Side-chain replacements in a nanobody against a HicB family antitoxin

The target was the toxin-antitoxin system HicB family antitoxin from Actinomycetes.

Target sequence: MSKAVGTPRLADRFSYSVSYSTDDGSFVATVAEFPSLSWIAEERRAAEDGLVAVVEEVLLDMEHSGESVPQPFGERVFSGKFNLRLPTSLHRELALRAEREHQSLNTVVVSLLSRRT

Starting nanobody, numbered sequentially along the chain: QVQLQESGGGLVQAGGSLRLSCAASGRTDSISAVGWFRQAPGKEREFVATIWWNYGLAYYTDSVKGRFTISRDNAKNTVYLQMNSLKPDDTAVYYCAAPDYMGDKYYSESLYDYWGQGTQVTVSS

Co-folded model of the target and the binder:
């Protein structure tokens, strides 16, 4: 009986990032789906592997408690469209800016949001 | 920034119990973990226990396993250290601390960036 070689474990499918922290002289791993989790280590692989291990433990705890696990971001479909509600004064300011700059309201909003990185 | 304040220390006879509290204030929504360390006179400060703020995973030094329990109450922004079956060797100033990030060296005080002032625990024989 052949066993299907399937999808990686759920913990492996989340959106991990590893960056170097000059303040700590170490690598810091984070995961988008669990924003309160992190793992710091002296080596890049160790930071990522440590965080994956923590995520595995969290998933087991959530399963035992009956909590819903987050869907991995890479498996979610994002249309780029959503509904936004604004204070009327902010809406007015954005509309006036769009008119001055000869751009659509959507373009002005996207431009401003992109600069906040 | 995060501010931490310990309470609940005191004098207790061997075999007794105490519960320490670590109240967090400031940017408490950025807290990922809180740990407890202790320092006996003339000794280096040593790791006791730590807990993830939102998920309840906990780590303990071997000498306190089975006797101490770390827990949290996120609604009160407080972490507790329940200390049972206390021994004279547990006599120390107890500090709570929080790191910017958890990691492989969770038992090392150098990982922790924010510290309380400490609370004295004295266990008489």
């Amino acid at each position: 009986m052949s066993k299907a070689v399937g999808t990686p474990r759920l913990a492996d499918r989340f959106s991990y990032s590893v960056s170097y922290s000059t303040d700590d002289g170490s690598f810091v791993a984070t995961v988008a789906e669990f924003p309160s989790l992190s793992w710091i280590a002296e080596e890049r692989r160790a930071a990522e592997d440590g965080l994956v291990a923590v995520v595995e433990e969290v998933l087991l705890d959530m399963e035992h408690s009956g909590e819903s696990v987050p869907q991995p971001f890479g498996e979610r479909v994002f249309s780029g469209k959503f509904n936004l509600r604004l204070p009327t004064s902010l809406h007015r300011e954005l509309a006036l800016r769009a008119e001055r700059e000869h751009q659509s309201l959507n373009t002005v909003v996207v431009s401003l949001l992109s600069r906040r990185t | 920034q995060v501010q931490l304040q310990e309470s609940g220390g005191g004098l207790v006879q061997a075999g007794g119990s105490l519960r320490l509290s670590c109240a967090a204030s400031g940017r408490t929504d950025s807290i990922s973990a809180v740990g407890w360390f202790r320092q006996a006179p003339g000794k280096e400060r040593e790791f006791v226990a730590t807990i993830w703020w939102n998920y309840g995973l906990a780590y303990y030094t071997d000498s306190v396993k089975g006797r101490f329990t770390i827990s949290r109450d996120n609604a009160k922004n407080t972490v507790y250290l329940q200390m049972n079956s206390l021994k004279p060797d547990d006599t120390a100033v107890y500090y709570c601390a929080a790191p910017d990030y958890m990691g492989d060296k969770y038992y090392s005080e150098s990982l922790y960036d924010y510290w309380g002032q400490g609370t004295q625990v004295t266990v008489s024989s």

Every structure and outcome below came from computational prediction, and none was measured in a laboratory.

Variant 1. Following Y55F/G56P/Y107S, the nanobody was predicted to bind the target more strongly than the starting design. In its CDR2 loop, Tyr55 had rested against target Phe34, Leu37 and Val58. Phe55 kept the latter two and met target Ser36 in place of Phe34. Binder Pro56 grazed target Asp61, where glycine had made no lasting contact, while position 107 in CDR3 had no steady partner before or after. Elsewhere, binder Tyr101 gained contact with target Asp24. Dropping a hydroxyl may have suited the nonpolar patch, and proline may have stiffened the loop, but no replacement was tested alone. All three were carried forward as the working design.

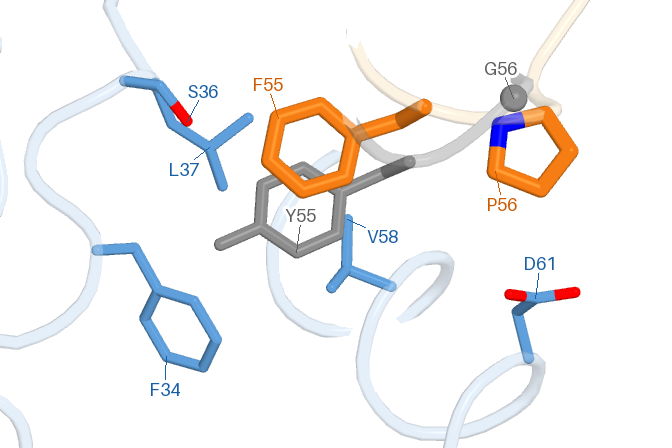
Y55F and G56P with target Phe34, Ser36, Leu37, Val58 and Asp61, showing old side chains in gray, new ones in orange and target residues in blue. Throughout, dashed lines are the polar contacts of just the one model drawn; the text goes by what most predictions agree on, which may be fewer bonds.

Variant 2. For predicted binding, F55E/Y101N/D104V was severely detrimental. The variant could not be placed reliably on the target. In the working design's CDR3, Tyr101 lay against target Asp24, Val28, Ser38 and Ile40, while Asp104 hydrogen-bonded to target Trp39, paired its backbone with that of Ile40 and touched Ala41. The variant altered both positions and also put a carboxylate where Phe55 had met nonpolar side chains. Any of these changes could have contributed.

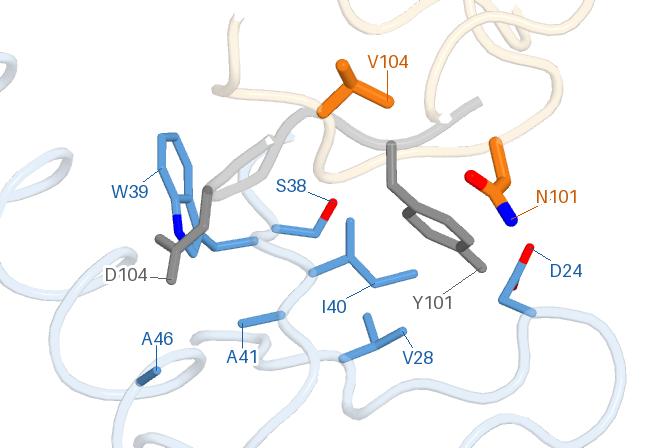
D104V and Y101N, laid onto the working design's pose, near target Asp24, Val28, Trp39, Ile40 and Ala41.

Variant 3. With the nanobody carrying G103R, the modelled complex appeared far less stable than that of the working design. Binder Gly103 had only brushed target Trp39 and Ile40, and no dependable arrangement emerged with arginine. Both of its neighbours, Met102 and Asp104, made backbone hydrogen bonds to target Ile40, so this stretch may have needed glycine's small size or conformational freedom to lie along the target strand.

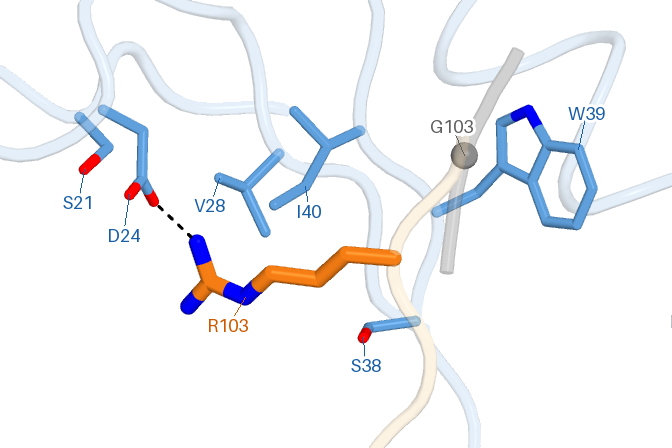
G103R with target Asp24, Val28, Ser38, Trp39 and Ile40.

Variant 4. After Y101R/D104G, the nanobody was expected to bind much more weakly than the working design. Its position on the target was too uncertain for new contacts to be read. One replacement exchanged the ring lying on target Val28 and Ile40 for a long cationic chain. The other removed the side chain beside target Trp39 and Ala41 and probably loosened the backbone. This variant alone could not show which mattered.

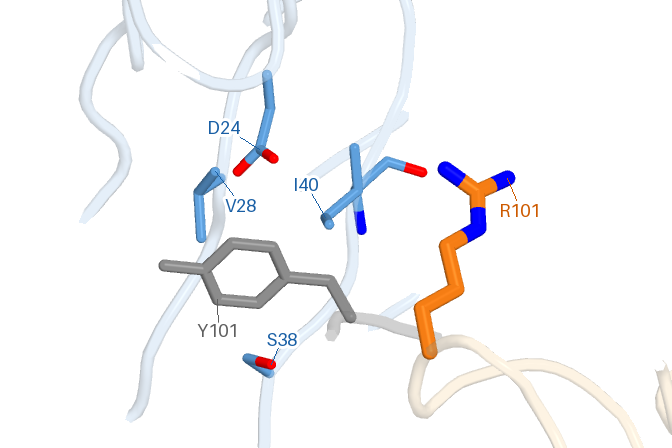
Y101R with target Asp24, Val28, Ser38 and Ile40.

Variant 5. As far as computed binding went, Y101L/D104L was highly unfavorable. No convincing complex formed in the model. Leucine could offer nonpolar surface at both binder positions, but its side chain could make no hydrogen bonds in a region that included target Asp24, Ser38 and the ring nitrogen of Trp39. Lost polarity or a poor fit of the branched chains may have been responsible, at either site.

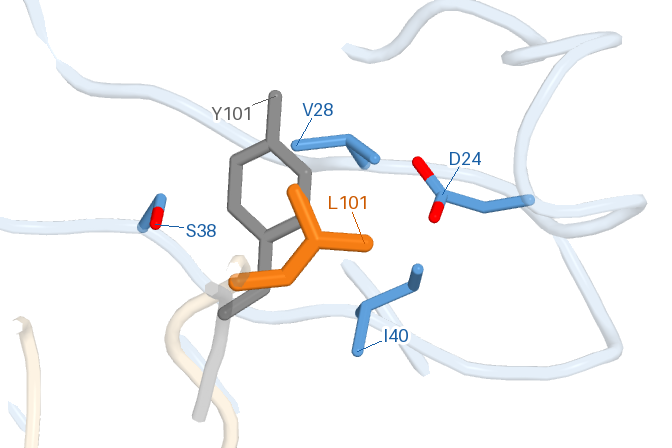
Y101L, laid onto the working design's pose, near target Asp24, Val28, Ser38 and Ile40.

Variant 6. Carrying F55L, the predicted complex appeared less stable than that of the working design. Binder Leu55 still sat against target Leu37 and Val58 but lacked the contact that phenylalanine had made with Ser36. A smaller hydrophobic residue thus seemed enough to preserve the binding arrangement, while the broad aromatic ring probably covered the patch better. Phe55 was retained.

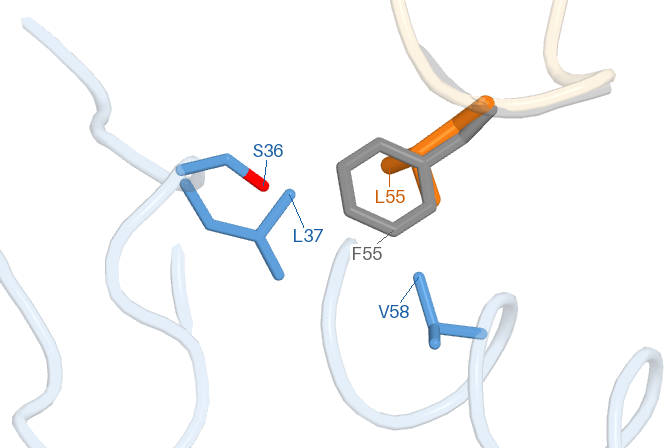
F55L with target Ser36, Leu37 and Val58.

Variant 7. Following M102A, predicted binding was much weaker than for the working design. Binder Met102 had lain against target Trp39 and shared a backbone hydrogen bond with Ile40, whereas the alanine variant found no well-defined position. Alanine could in principle make the same backbone bond, so the loss pointed to the methionine side chain, whose long, flexible thioether is well suited to an indole ring.

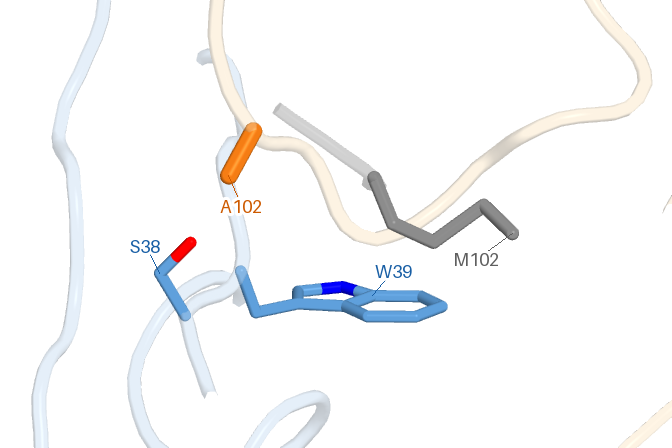
M102A, laid onto the working design's pose, near target Ser38 and Trp39.

Variant 8. In terms of modelled binding, N54S/F55D was strongly detrimental. The prediction gave no trustworthy interface. In the working design, Asn54 only skimmed target Ser36, while Phe55 was seated on Ser36, Leu37 and Val58. The cost of burying a short, charged aspartate against leucine and valine seemed the likelier cause, although the two replacements were not separated.

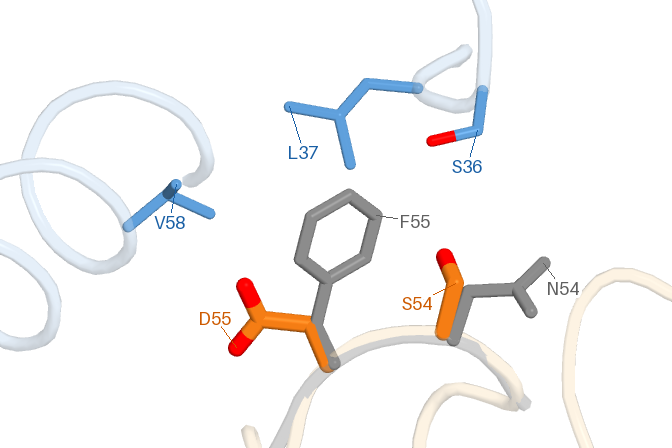
F55D and N54S, laid onto the working design's pose, near target Ser36, Leu37 and Val58.

Variant 9. With Y101F/G103S/Y106R, the computed complex looked far less stable than that of the working design. The new side chains could not be located with confidence. The binder lost a hydroxyl at position 101, gained a side chain at 103, and exchanged Tyr106, which had lightly touched target Trp39, for a charged residue. The result fitted a need for glycine at 103, as variant 3 had suggested, without isolating it.

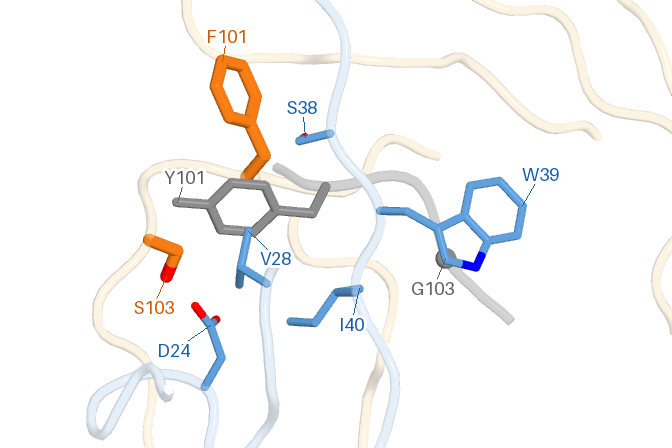
Y101F and G103S, laid onto the working design's pose, near target Asp24, Val28, Ser38, Trp39 and Ile40.

Variant 10. After S32A/W52N/M102S, the nanobody was predicted to hold the target much more weakly than the working design did. No reliable binding mode remained. Ser32 in CDR1 had made only glancing contact with target Ser38, but binder Trp52 had spanned target Leu37, Trp39 and Val54. Shrinking both Trp52 and Met102 to small polar residues took two large partners away from target Trp39, which plausibly accounted for the loss.

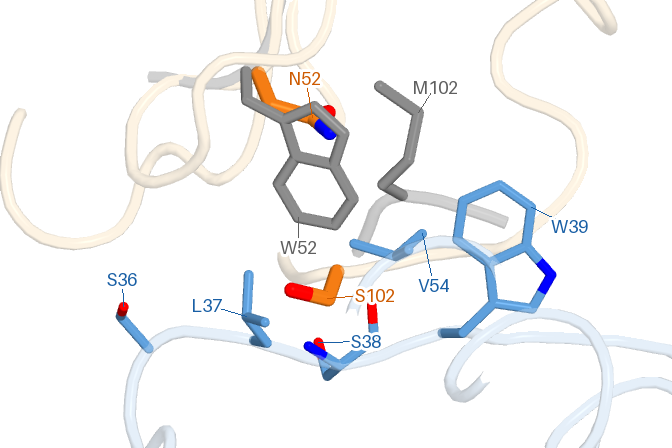
W52N and M102S, laid onto the working design's pose, near target Leu37, Ser38, Trp39 and Val54.

Variant 11. For predicted binding, P56R/L57F was detrimental. Binder Arg56 only grazed target Asp61, as proline had, and formed no salt bridge despite the opposite charges. Binder Phe57 leaned on target Glu57, as leucine had. Farther off, binder Tyr101 lost its contact with target Asp24. The nearly unchanged local contacts did not explain the decline, though the distant loss hinted at a shift in how the nanobody sat.

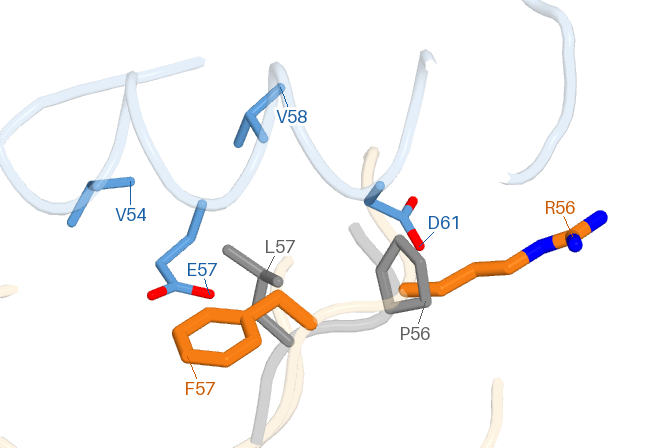
L57F and P56R with target Val54, Glu57, Val58 and Asp61.

Variant 12. Carrying L57F alone, the modelled complex appeared far less stable than that of the working design. Binder Phe57 reached target Val58 and Asp61 in addition to Glu57, yet binder Tyr101 again parted from target Asp24. The larger ring may have gained its local contacts at the expense of the fit of CDR3. The milder loss in variant 11 suggested that Arg56 had partly offset this replacement, for reasons the contacts did not reveal.

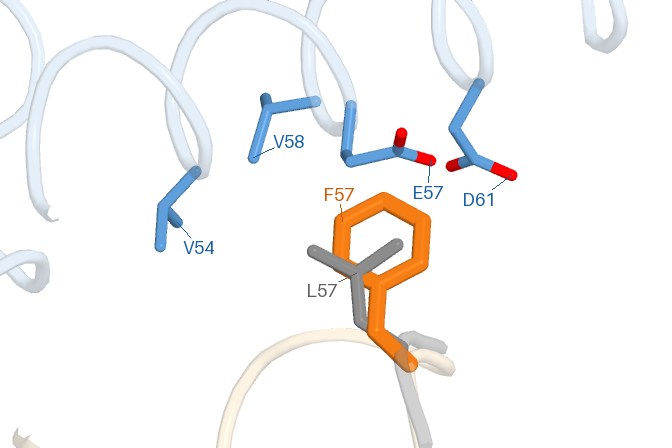
L57F with target Val54, Glu57, Val58 and Asp61.

Variant 13. Following S32T/L57N, binding was expected to be much weaker than for the working design. The model did not settle on a placement. Binder Leu57 had rested on target Glu57, perhaps along the nonpolar stem of that side chain, which asparagine would match poorly despite being similar in size to leucine. The added methyl group of binder Thr32, at a position bordering target Ser38, could also have played a part.

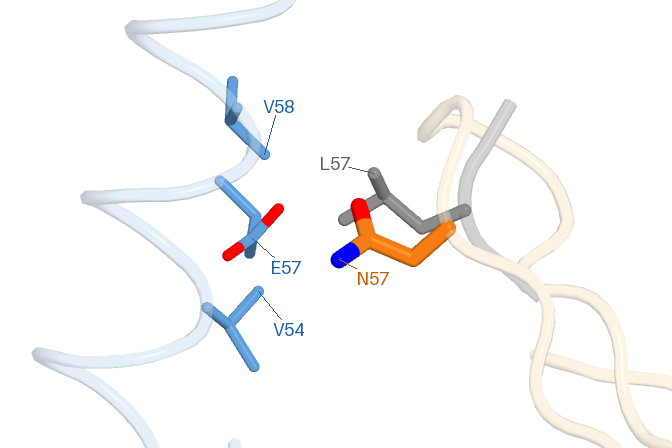
L57N, laid onto the working design's pose, near target Val54, Glu57 and Val58.

Variant 14. As far as modelled binding went, Y59R/M102R/L111H was very damaging. No credible interface was obtained. In the working design, Tyr59 lay at the fringe of target Trp39 and Val54, Met102 pressed on Trp39, and Leu111 just reached Ile40. All three replacements brought charged or polar groups to this largely hydrophobic surface, where shedding their bound water would probably have been costly.

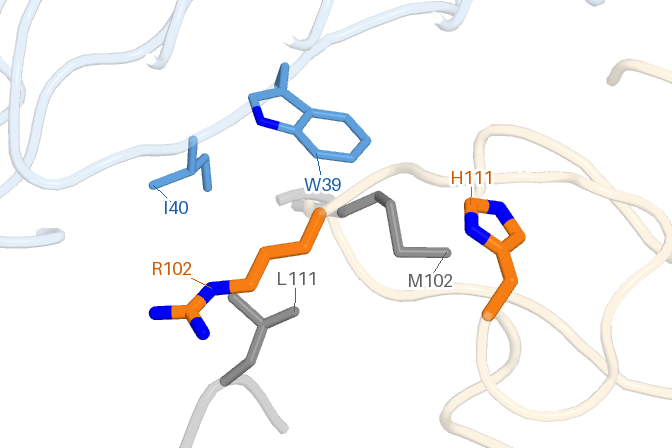
M102R and L111H with target Trp39 and Ile40.

Variant 15. With Y101R alone, the predicted complex appeared more stable than that of the working design. Binder Arg101 kept tyrosine's contacts with target Val28 and Ile40, and it turned simple packing into a salt bridge at Asp24 and a hydrogen bond at Ser38. Binder Tyr106 and Leu111 also settled against target Trp39 and Ile40, respectively. Arginine's aliphatic stem and charged tip seemed to match this mixed nonpolar and acidic site. The loss in variant 4 could now be traced to D104G, at least alongside Arg101. Y101R joined the working design.

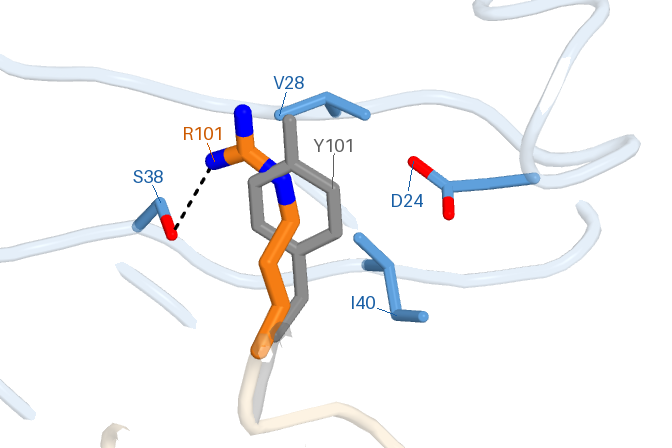
Y101R with target Asp24, Val28, Ser38 and Ile40.

Variant 16. After W52H/M102H, the nanobody was computed to bind much more weakly than the updated working design. Its placement became uncertain. Although aromatic, histidine is smaller than tryptophan and more polar than either residue it replaced. It probably could not reproduce the hydrophobic cover that binder Trp52 and Met102 had together given target Leu37, Trp39 and Val54.

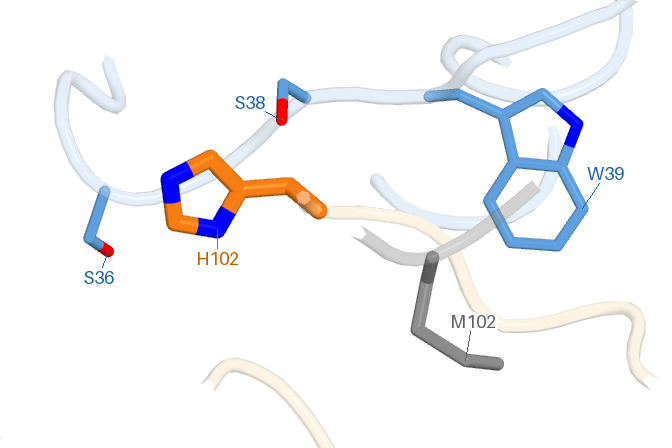
M102H, laid onto the working design's pose, near target Ser36, Ser38 and Trp39.

Variant 17. For expected binding, M102H by itself was severely detrimental. Even with binder Trp52 intact, no dependable complex emerged, so this replacement was sufficient for a loss like that in variant 16. Alanine and histidine had now each failed as single replacements of Met102, suggesting that target Trp39 favored a long, pliable, nonpolar partner there.

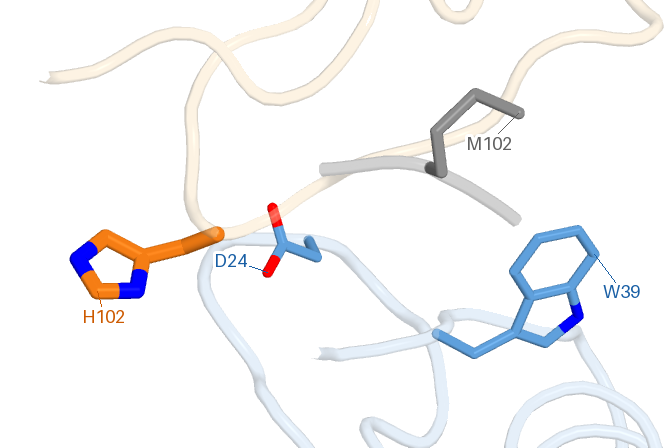
M102H, laid onto the working design's pose, near target Asp24 and Trp39.

Variant 18. Carrying D100R/E109G, the modelled complex appeared more stable than that of the working design. Binder Asp100 had had no consistent partner, whereas Arg100 formed a salt bridge with target Asp24, alongside the one from Arg101. Binder position 109 made no lasting contact as either glutamate or glycine. The new bridge offered the most direct explanation, but removing negative charge opposite an acidic surface or changing the loop's flexibility could also have helped. Neither replacement was tested alone, and both were kept.

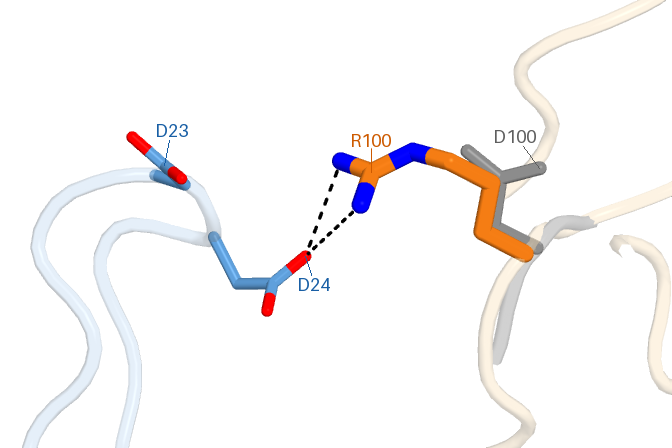
D100R with target Asp23 and Asp24.

Variant 18 was the best design overall, combining Y55F/G56P/D100R/Y101R/Y107S/E109G. It was predicted to bind far better than the starting nanobody, although confidence in its modelled interface was only moderate.

Final sequence: QVQLQESGGGLVQAGGSLRLSCAASGRTDSISAVGWFRQAPGKEREFVATIWWNFPLAYYTDSVKGRFTISRDNAKNTVYLQMNSLKPDDTAVYYCAAPRRMGDKYSSGSLYDYWGQGTQVTVSS

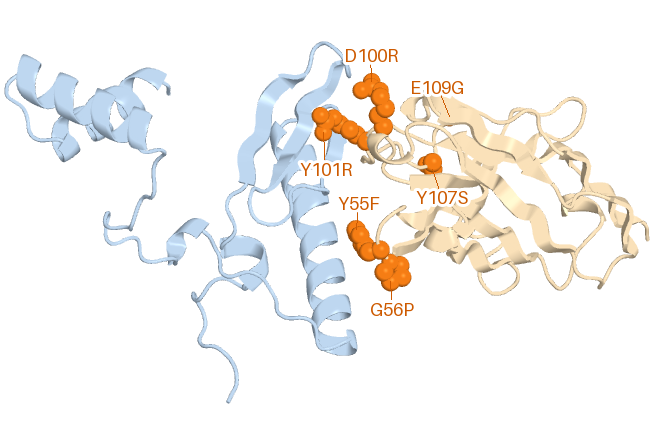
The whole final complex, with the target in pale blue, the binder in pale orange and the side chains that differ from the start as orange spheres.

The predictions favored a binder that covered target Leu37, Trp39, Val54 and Val58 with large hydrophobic side chains. Binder Met102 on target Trp39 had the most direct support. Phenylalanine did better than leucine at binder position 55, while leucine did better than phenylalanine at 57, so added bulk helped only where it fitted. Binder Trp52 also appeared central, although it was never replaced alone.

Along the target strand bearing Trp39 and Ile40, the predictions favored keeping binder Met102, Gly103 and Asp104 together, with glycine between the two residues that made backbone hydrogen bonds. Binder Tyr106 and Leu111 added packing against the same strand. At the acidic edges of the site, the best model used positive side chains: binder Arg100 and Arg101 paired with target Asp24, and the unchanged Lys105 paired with target Glu42.

The changes to avoid, by these predictions, were a small or polar residue at binder position 102, a bulky one at 103, phenylalanine at 57 and glycine at 104. Combined replacements also argued, less directly, against acidic residues at 55, smaller polar residues at 52, asparagine at 57 and aliphatic residues at 104. Added positive charge was favored where it could reach a target carboxylate while leaving the hydrophobic contacts and backbone pairing intact.